Designing a nanobody against a TfoX N-terminal domain-containing protein

The target is a bacterial TfoX N-terminal domain-containing protein: MRPEVVAFLCSLPEVYVRRMFGADCFLVGGRMFAFAYGGYLVLRLPGREYGEALALPGARPFYLRPGVPFGRWVEVPEDMAAADPAFPLARAAYEAVLAEGPQRERRGVRRRRHHPSRI

The starting nanobody, numbered sequentially along its chain: QVQLVESGGGLVQAGGSLRLSCAASRSDAIILQMGWYRQAPGKQRELVADISIKGSTEYADSVKGRFTIARDNAKNTAYLQMNSLKPEDTAVYYCNALAASEDIEELWGQGTQVTVSS

Co-folded model of the target and the binder:
């Protein structure tokens, strides 16, 4: 992944990095919002930004299984992801996951006190 | 909630071997990656080894050649074979996974103590 893209993602509050498929993955609150893949930045985007990203040259839906897009994940060519110094799509992916984080605990069983130091 | 069920570990003399196992509790999630991190007292948690659903592996430099990670995708289970153990390998070993269902989430096991005595 381009160093400027990595630097931007790592500058976002509470973002941390894991390795997946030999590449960097970016998480906040235990949920992934971005990862590197084969010259792409793959982003989980809200509905409007998902549509905007798909309109970019070389962007494609992300597939875990053939024929069915995996949620609202989109592959954006790394060149296009780095062309805008403000990184609006990457920021949108981060903000969407950050806003949804607390709600995931309520969709399961009863909410329990989470313990960040358990890592 | 999805849980990682860990087993293996314990006390072993230097030069000995242990095998850790980690199984994901749900079959409806795709486990994209599984692995182990370890944490010794007073130290940061560090990657030991991981393996992707496609079989691609990574190892910490300190364990290369001594540890081997493998996975059984049908059982959603990973195994860490730890050979030629050293006192420096003493730590709590945490299973870690990246699981895809509605989203891609990071999962942690409860941790397994490995103690290597001289």
């Amino acid at each position: 992944m381009r160093p400027e893209v990595v630097a931007f993602l790592c500058s976002l509050p509470e973002v941390y990095v894991r390795r997946m498929f030999g590449a960097d993955c970016f998480l906040v609150g235990g949920r992934m919002f971005a990862f590197a893949y084969g010259g792409y930045l793959v982003l989980r985007l809200p509905g409007r930004e998902y549509g905007e990203a798909l309109a970019l040259p070389g962007a494609r839906p992300f597939y875990l299984r053939p024929g069915v897009p995996f949620g609202r994940w989109v592959e954006v060519p790394e060149d296009m992801a780095a062309a805008d110094p403000a990184f609006p799509l990457a920021r949108a992916a981060y903000e969407a996951v950050l806003a949804e984080g607390p709600q995931r605990e309520r969709r399961g069983v009863r909410r329990r006190r989470h313990h960040p130091s358990r890592i | 909630q999805v849980q990682l069920v860990e087993s293996g570990g314990g006390l072993v003399q230097a030069g000995g071997s242990l095998r850790l196992s980690c199984a994901a509790s749900r079959s409806d999630a795709i486990i994209l990656q599984m692995g182990w991190y370890r944490q010794a007292p007073g130290k940061q948690r560090e990657l030991v080894a991981d393996i992707s659903i496609k079989g691609s592996t990574e190892y910490a430099d300190s364990v290369k050649g001594r540890f081997t990670i493998a996975r059984d995708n049908a059982k959603n289970t990973a195994y860490l074979q730890m050979n030629s153990l050293k006192p420096e390998d003493t730590a709590v070993y945490y299973c870690n996974a990246l699981a895809a269902s509605e989203d891609i989430e990071e999962l942690w096991g409860q941790g397994t103590q490995v103690t290597v005595s001289s």

None of these binders has been made or tested, and all structures and outcomes are computed predictions.

What does D103E do to the starting design, the first baseline? Binder D103, in CDR3, forms salt bridges with target R31 and R44, near the like-charged E100.

Prediction: The variant is inferior by the score. Glutamate keeps the R31 bridge but loses the one to R44, so the shorter acid probably fits better between the arginines.

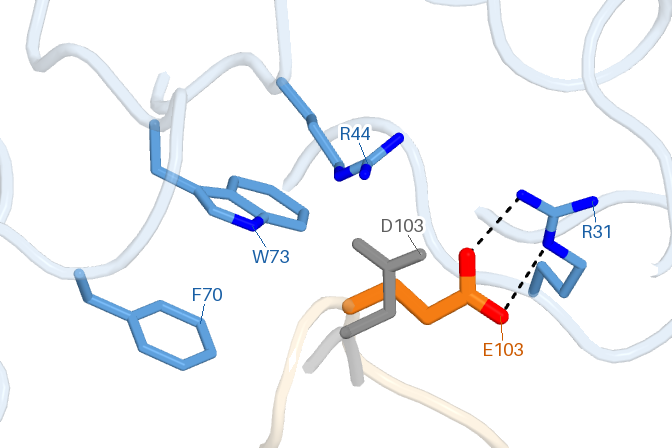
D103E near target R31, R44, F70 and W73, with the old side chain gray, the new one orange and target residues blue. In every panel, a dashed line is a polar contact in that particular model; the text follows the consensus of the predictions, so the two can differ.

How does N96G fare? Binder N96, at the base of CDR3, only grazes target R18.

Prediction: By the score it is far inferior, and cannot be placed reliably on the target. So faint a contact hardly explains this; glycine may loosen the loop's base.

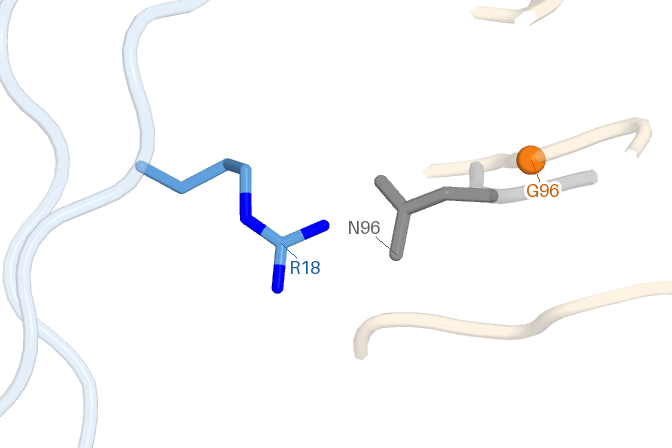
N96G beside target R18.

What comes of E102W/E106Q in CDR3? Binder E102 brushes target F70, while E106 hydrogen-bonds to Y16, forms a salt bridge with R18 and pairs backbones with G30.

Prediction: This trial is far inferior by the score, with no dependable binding position. Neutral glutamine cannot form the R18 salt bridge, but either mutation could be responsible.

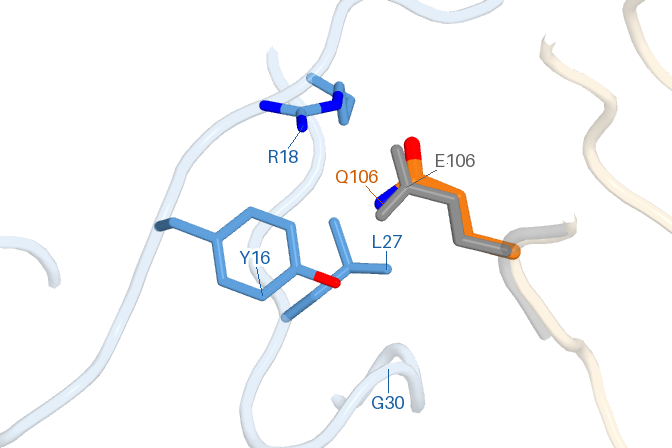
E106Q, overlaid on the earlier design's pose, with target Y16, R18, L27 and G30.

What if D103V puts a hydrophobic side chain where the binder's aspartate bridges target R31 and R44?

Prediction: The score rates it inferior. The binder moves, and valine only skims target R44 and F70, probably because it has no charge to engage the arginines.

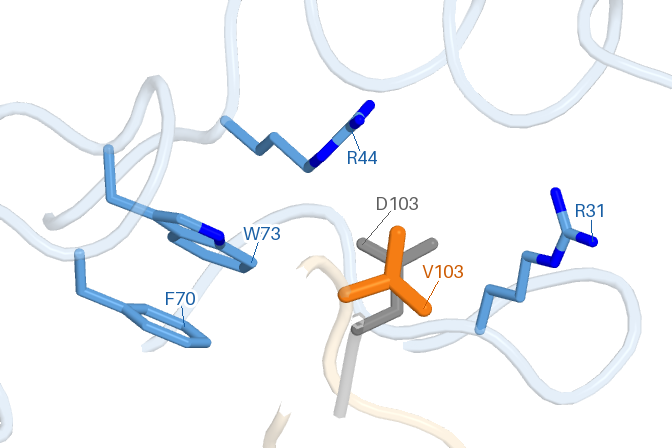
D103V with target R31, R44, F70 and W73.

What is the effect of L32F? Binder L32, in CDR1, rests against target M20, F21 and L64.

Prediction: It is inferior by the score. The ring keeps F21 and L64 but misses M20, and the binder shifts, losing the bond from its Q33 to the target's R19 backbone and its D103 bridge to R31. The ring may fit this hydrophobic patch less well.

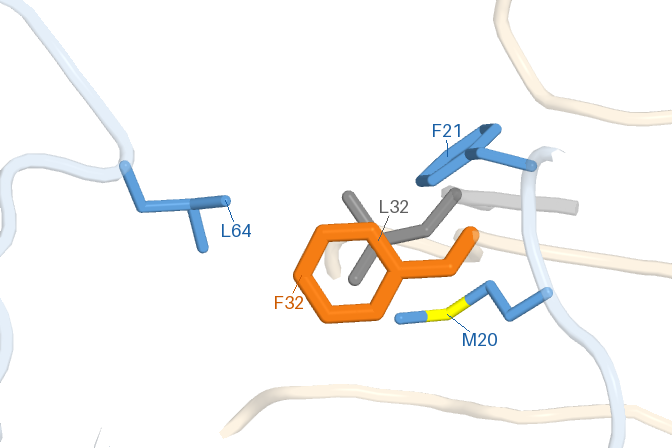
L32F among target M20, F21 and L64.

How does S56I compare? Binder S56, in CDR2, has no consistent contact with the target.

Prediction: S56I is superior by the score and becomes the baseline. Isoleucine makes no consistent contact here either, so the contacts leave the gain unexplained.

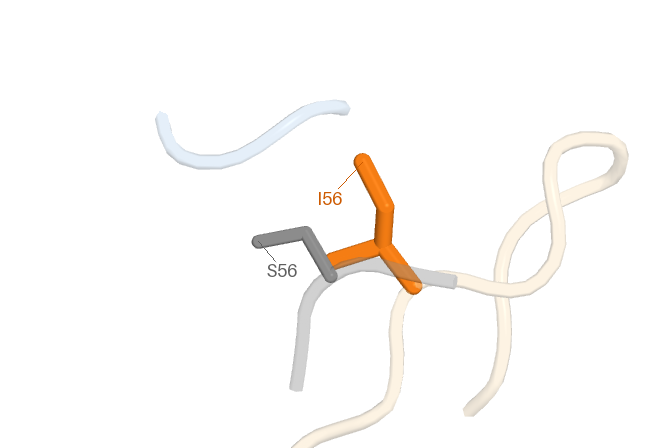
S56I, with no target residue close enough to draw.

What follows from E106K, which reverses the charge of the binder residue holding target Y16, R18 and G30?

Prediction: The result is far inferior by the score, and its placement is uncertain. Lysine would bring a positive charge beside R18, likely replacing attraction with repulsion.

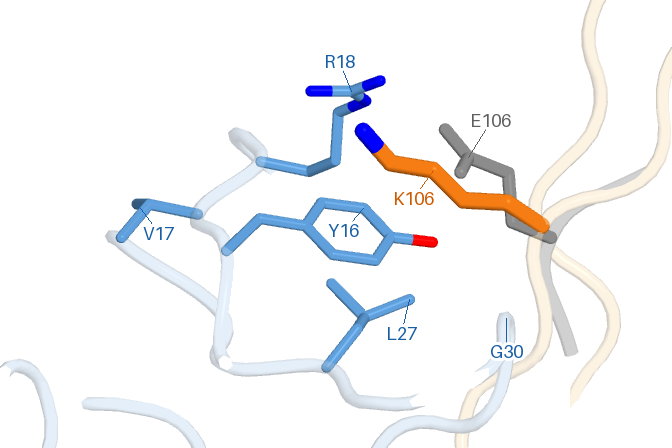
E106K, overlaid on the earlier design's pose, with target Y16, V17, R18, L27 and G30.

And what of E106I, which offers a hydrophobic group where the binder's glutamate lies against target Y16 and R18?

Prediction: It too is far inferior by the score, with no trustworthy arrangement of the complex. All three replacements here remove the carboxylate, suggesting that its bonds to Y16 and R18 anchor the loop.

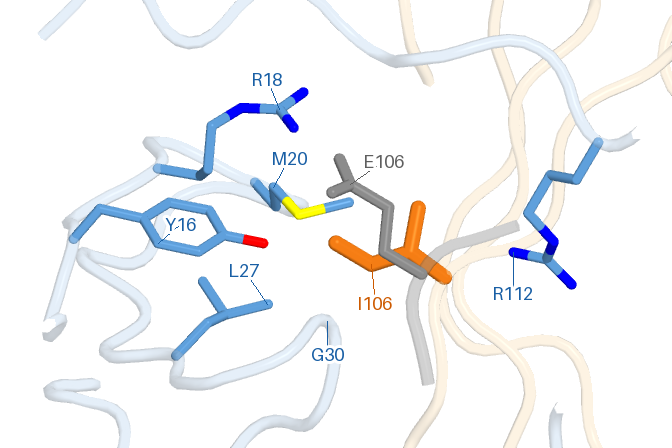
E106I with target Y16, R18, M20, L27, G30 and R112.

What does E105Q change? In the current baseline, binder E105 in CDR3 lightly touches target G30 and R31.

Prediction: The score finds it far inferior. Glutamine keeps the same faint contacts, which do not explain the drop. Elsewhere, binder Q33 switches its bond from the target's R19 backbone to that of F21, while binder L32 leaves M20 and I53 leaves F21.

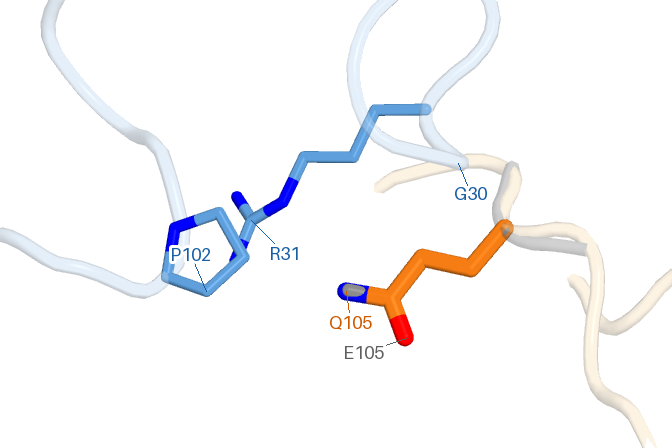
E105Q near target G30, R31 and P102.

How does S52N/I104F perform? Binder S52, in CDR2, sits against target F21. I104, in CDR3, pairs backbones with target M32 and nestles among M32, F70 and W73.

Prediction: The pair is far inferior by the score. The binder repositions and N52 loses F21; F104 reaches target F35 but gives up the backbone bond. The ring may be too bulky, though neither mutation is isolated.

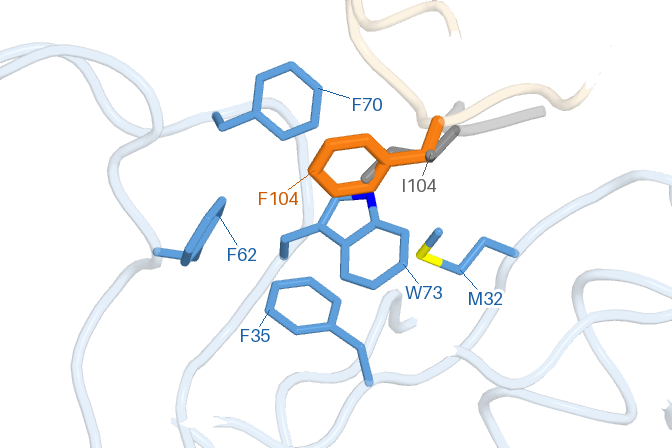
I104F among target M32, F35, F62, F70 and W73.

What happens with Q33Y/I104M? Binder Q33, in CDR1, hydrogen-bonds to the target's R19 backbone, and I104 occupies the pocket of M32, F70 and W73.

Prediction: By the score, this variant is far inferior. Y33 lies against target M20 and F21, and M104 keeps its backbone bond and adds F35. However, the binder moves, and its I30, L32 and I53 each lose a contact, which may outweigh those gains. The two mutations cannot be separated here.

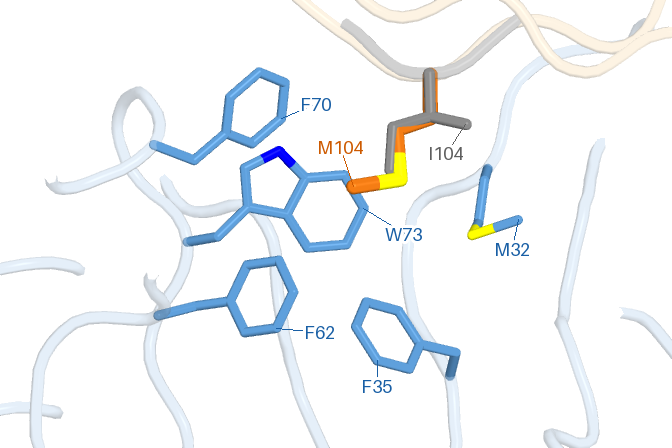
I104M with target M32, F35, F62, F70 and W73.

Where does I104L lead, exchanging the binder's isoleucine for its isomer against target M32, F70 and W73?

Prediction: It is far inferior by the score and finds no reliable docking position. Size and hydrophobicity hardly change, so isoleucine's branching next to the backbone probably matters.

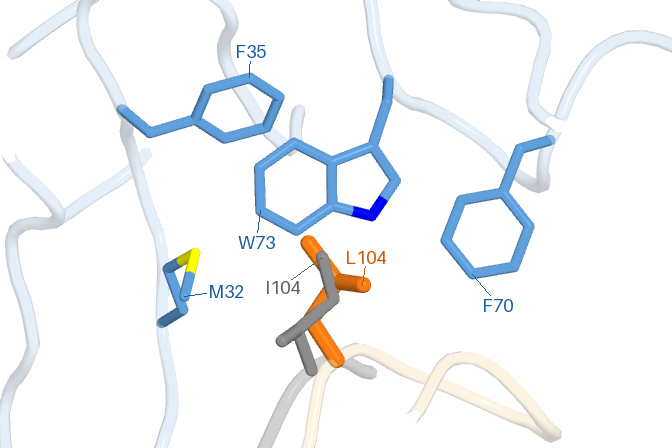
I104L with target M32, F35, F70 and W73.

What results from L32H/D103L? Binder L32 contacts target M20, F21 and L64, and D103 bridges R31 and R44.

Prediction: The score ranks this trial far inferior. The binder settles differently, H32 misses M20, and L103 touches both arginines without salt bridges. These losses echo earlier trials at both positions, so both mutations may contribute.

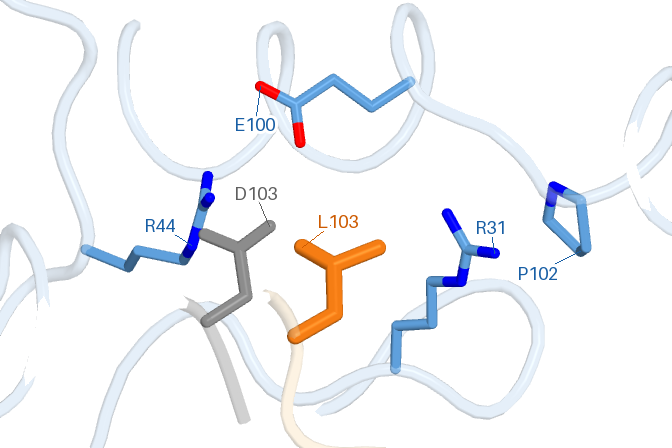
D103L near target R31, R44, E100 and P102.

How does E105W turn out, placing a large ring where the binder's glutamate grazes target G30 and R31?

Prediction: Superior by the score, it becomes the baseline. Tryptophan also just brushes those residues, and binder I53 loses target F21, so the contacts offer no clear reason. Since glutamine fared poorly, removing the charge is not enough.

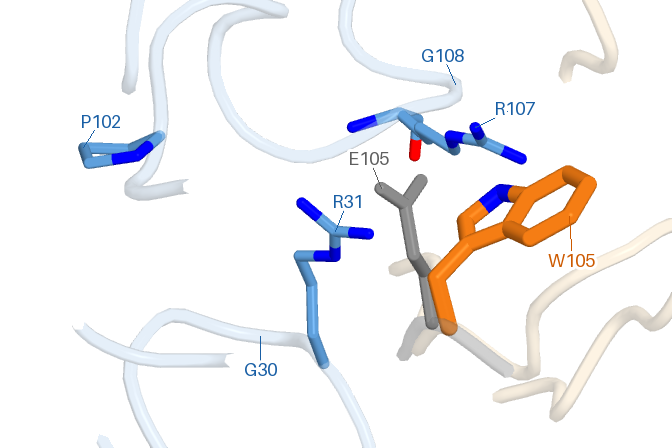
E105W near target G30, R31, P102, R107 and G108.

What does S52N/I104M bring? Binder S52 touches target F21, and I104 sits against M32, F70 and W73.

Prediction: The combination is far inferior by the score. Both positions keep their contacts and M104 adds target F35, but the binder shifts: its L32 loses M20, I56 loses the F21 contact it has in this baseline, and E58 loses R19. A poor fit at 104 would agree with earlier trials, though S52N may contribute.

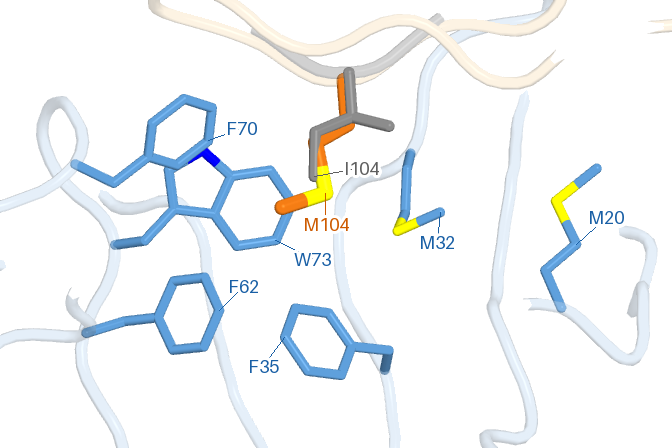
I104M with target M20, M32, F35, F62, F70 and W73.

What difference does A100V make? Binder A100, in CDR3, lies against target F70.

Prediction: It comes out inferior by the score. Valine keeps F70, but its bulk may be what displaces the binder. Binder D103 and W105 gain contact with target R31, while I56 and E58 lose F21 and R19, respectively.

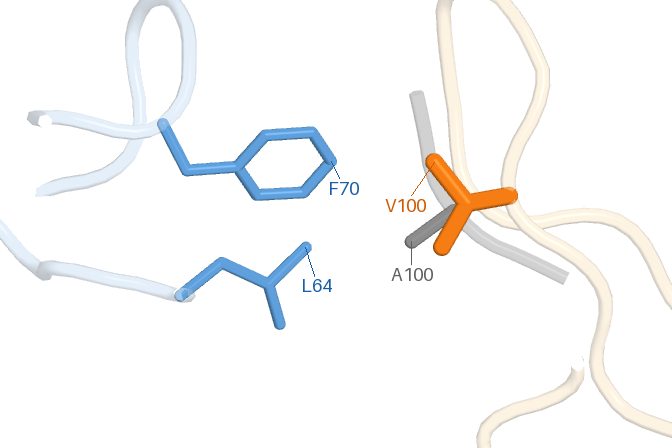
A100V beside target L64 and F70.

What is the outcome of Q33Y/L98I? Binder Q33 bonds to the target's R19 backbone and touches M20, and L98, in CDR3, contacts M20 and M32.

Prediction: This pair is superior by the score and becomes the baseline. Y33 covers target M20 and F21, while I98 keeps only M20. The binder shifts, its L32 leaving both residues, but its Y37 gains a hydrogen bond to target R18, and its D50 and E58 reach F21. Fuller enclosure of F21 may explain the gain, though neither mutation can be credited alone.

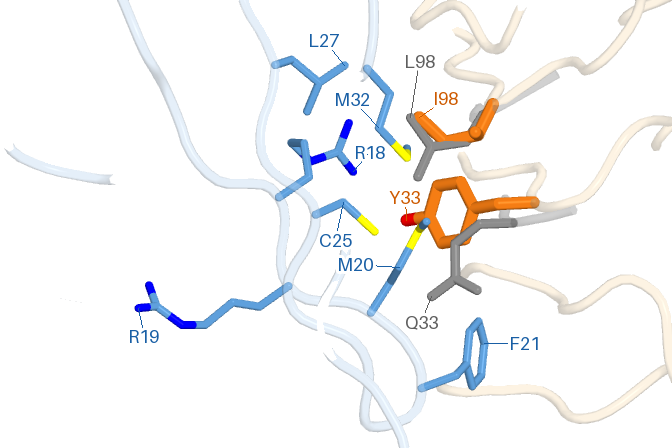
Q33Y/L98I with target R18, R19, M20, F21, C25, L27 and M32.

The best design carries Q33Y/S56I/L98I/E105W, has a confidently predicted interface and is far superior to the start by the score: QVQLVESGGGLVQAGGSLRLSCAASRSDAIILYMGWYRQAPGKQRELVADISIKGITEYADSVKGRFTIARDNAKNTAYLQMNSLKPEDTAVYYCNAIAASEDIWELWGQGTQVTVSS

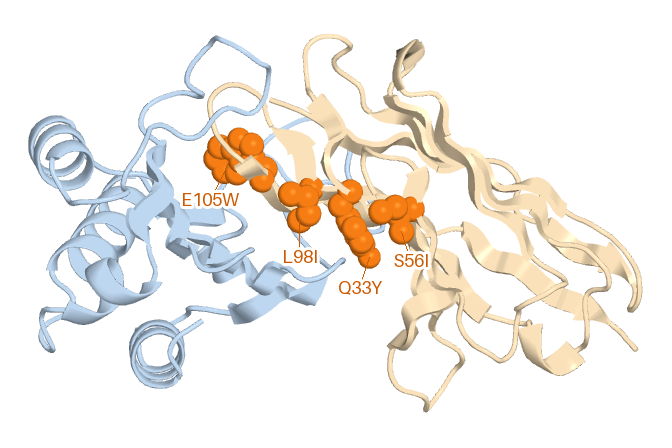
The final complex, with the target pale blue, the binder pale orange and side chains that differ from the start as orange spheres.

What does this target want from a binder? The predictions favor a CDR3 with two acids flanking a precisely shaped hydrophobic residue. Binder D103 supplies a short acid for target R31 and R44, I104 fits against M32, F70 and W73, and E106 holds Y16 and R18. I104 and E106 also pair with the target's backbone. Around them, the predictions favor a small A100 against target F70, N96 hydrogen-bonding to R18, and W105, which in the final complex lies along target G30, R31, P102 and Q103.

At target M20 and F21, the favored arrangement is hydrophobic and aromatic cover from binder Y33, I56 and I98, with Y33 and I98 supported only as a pair. The predictions argue against replacing either acid or I104, even conservatively, and against glycine at 96, valine at 100, glutamine at 105 or a ring at 32.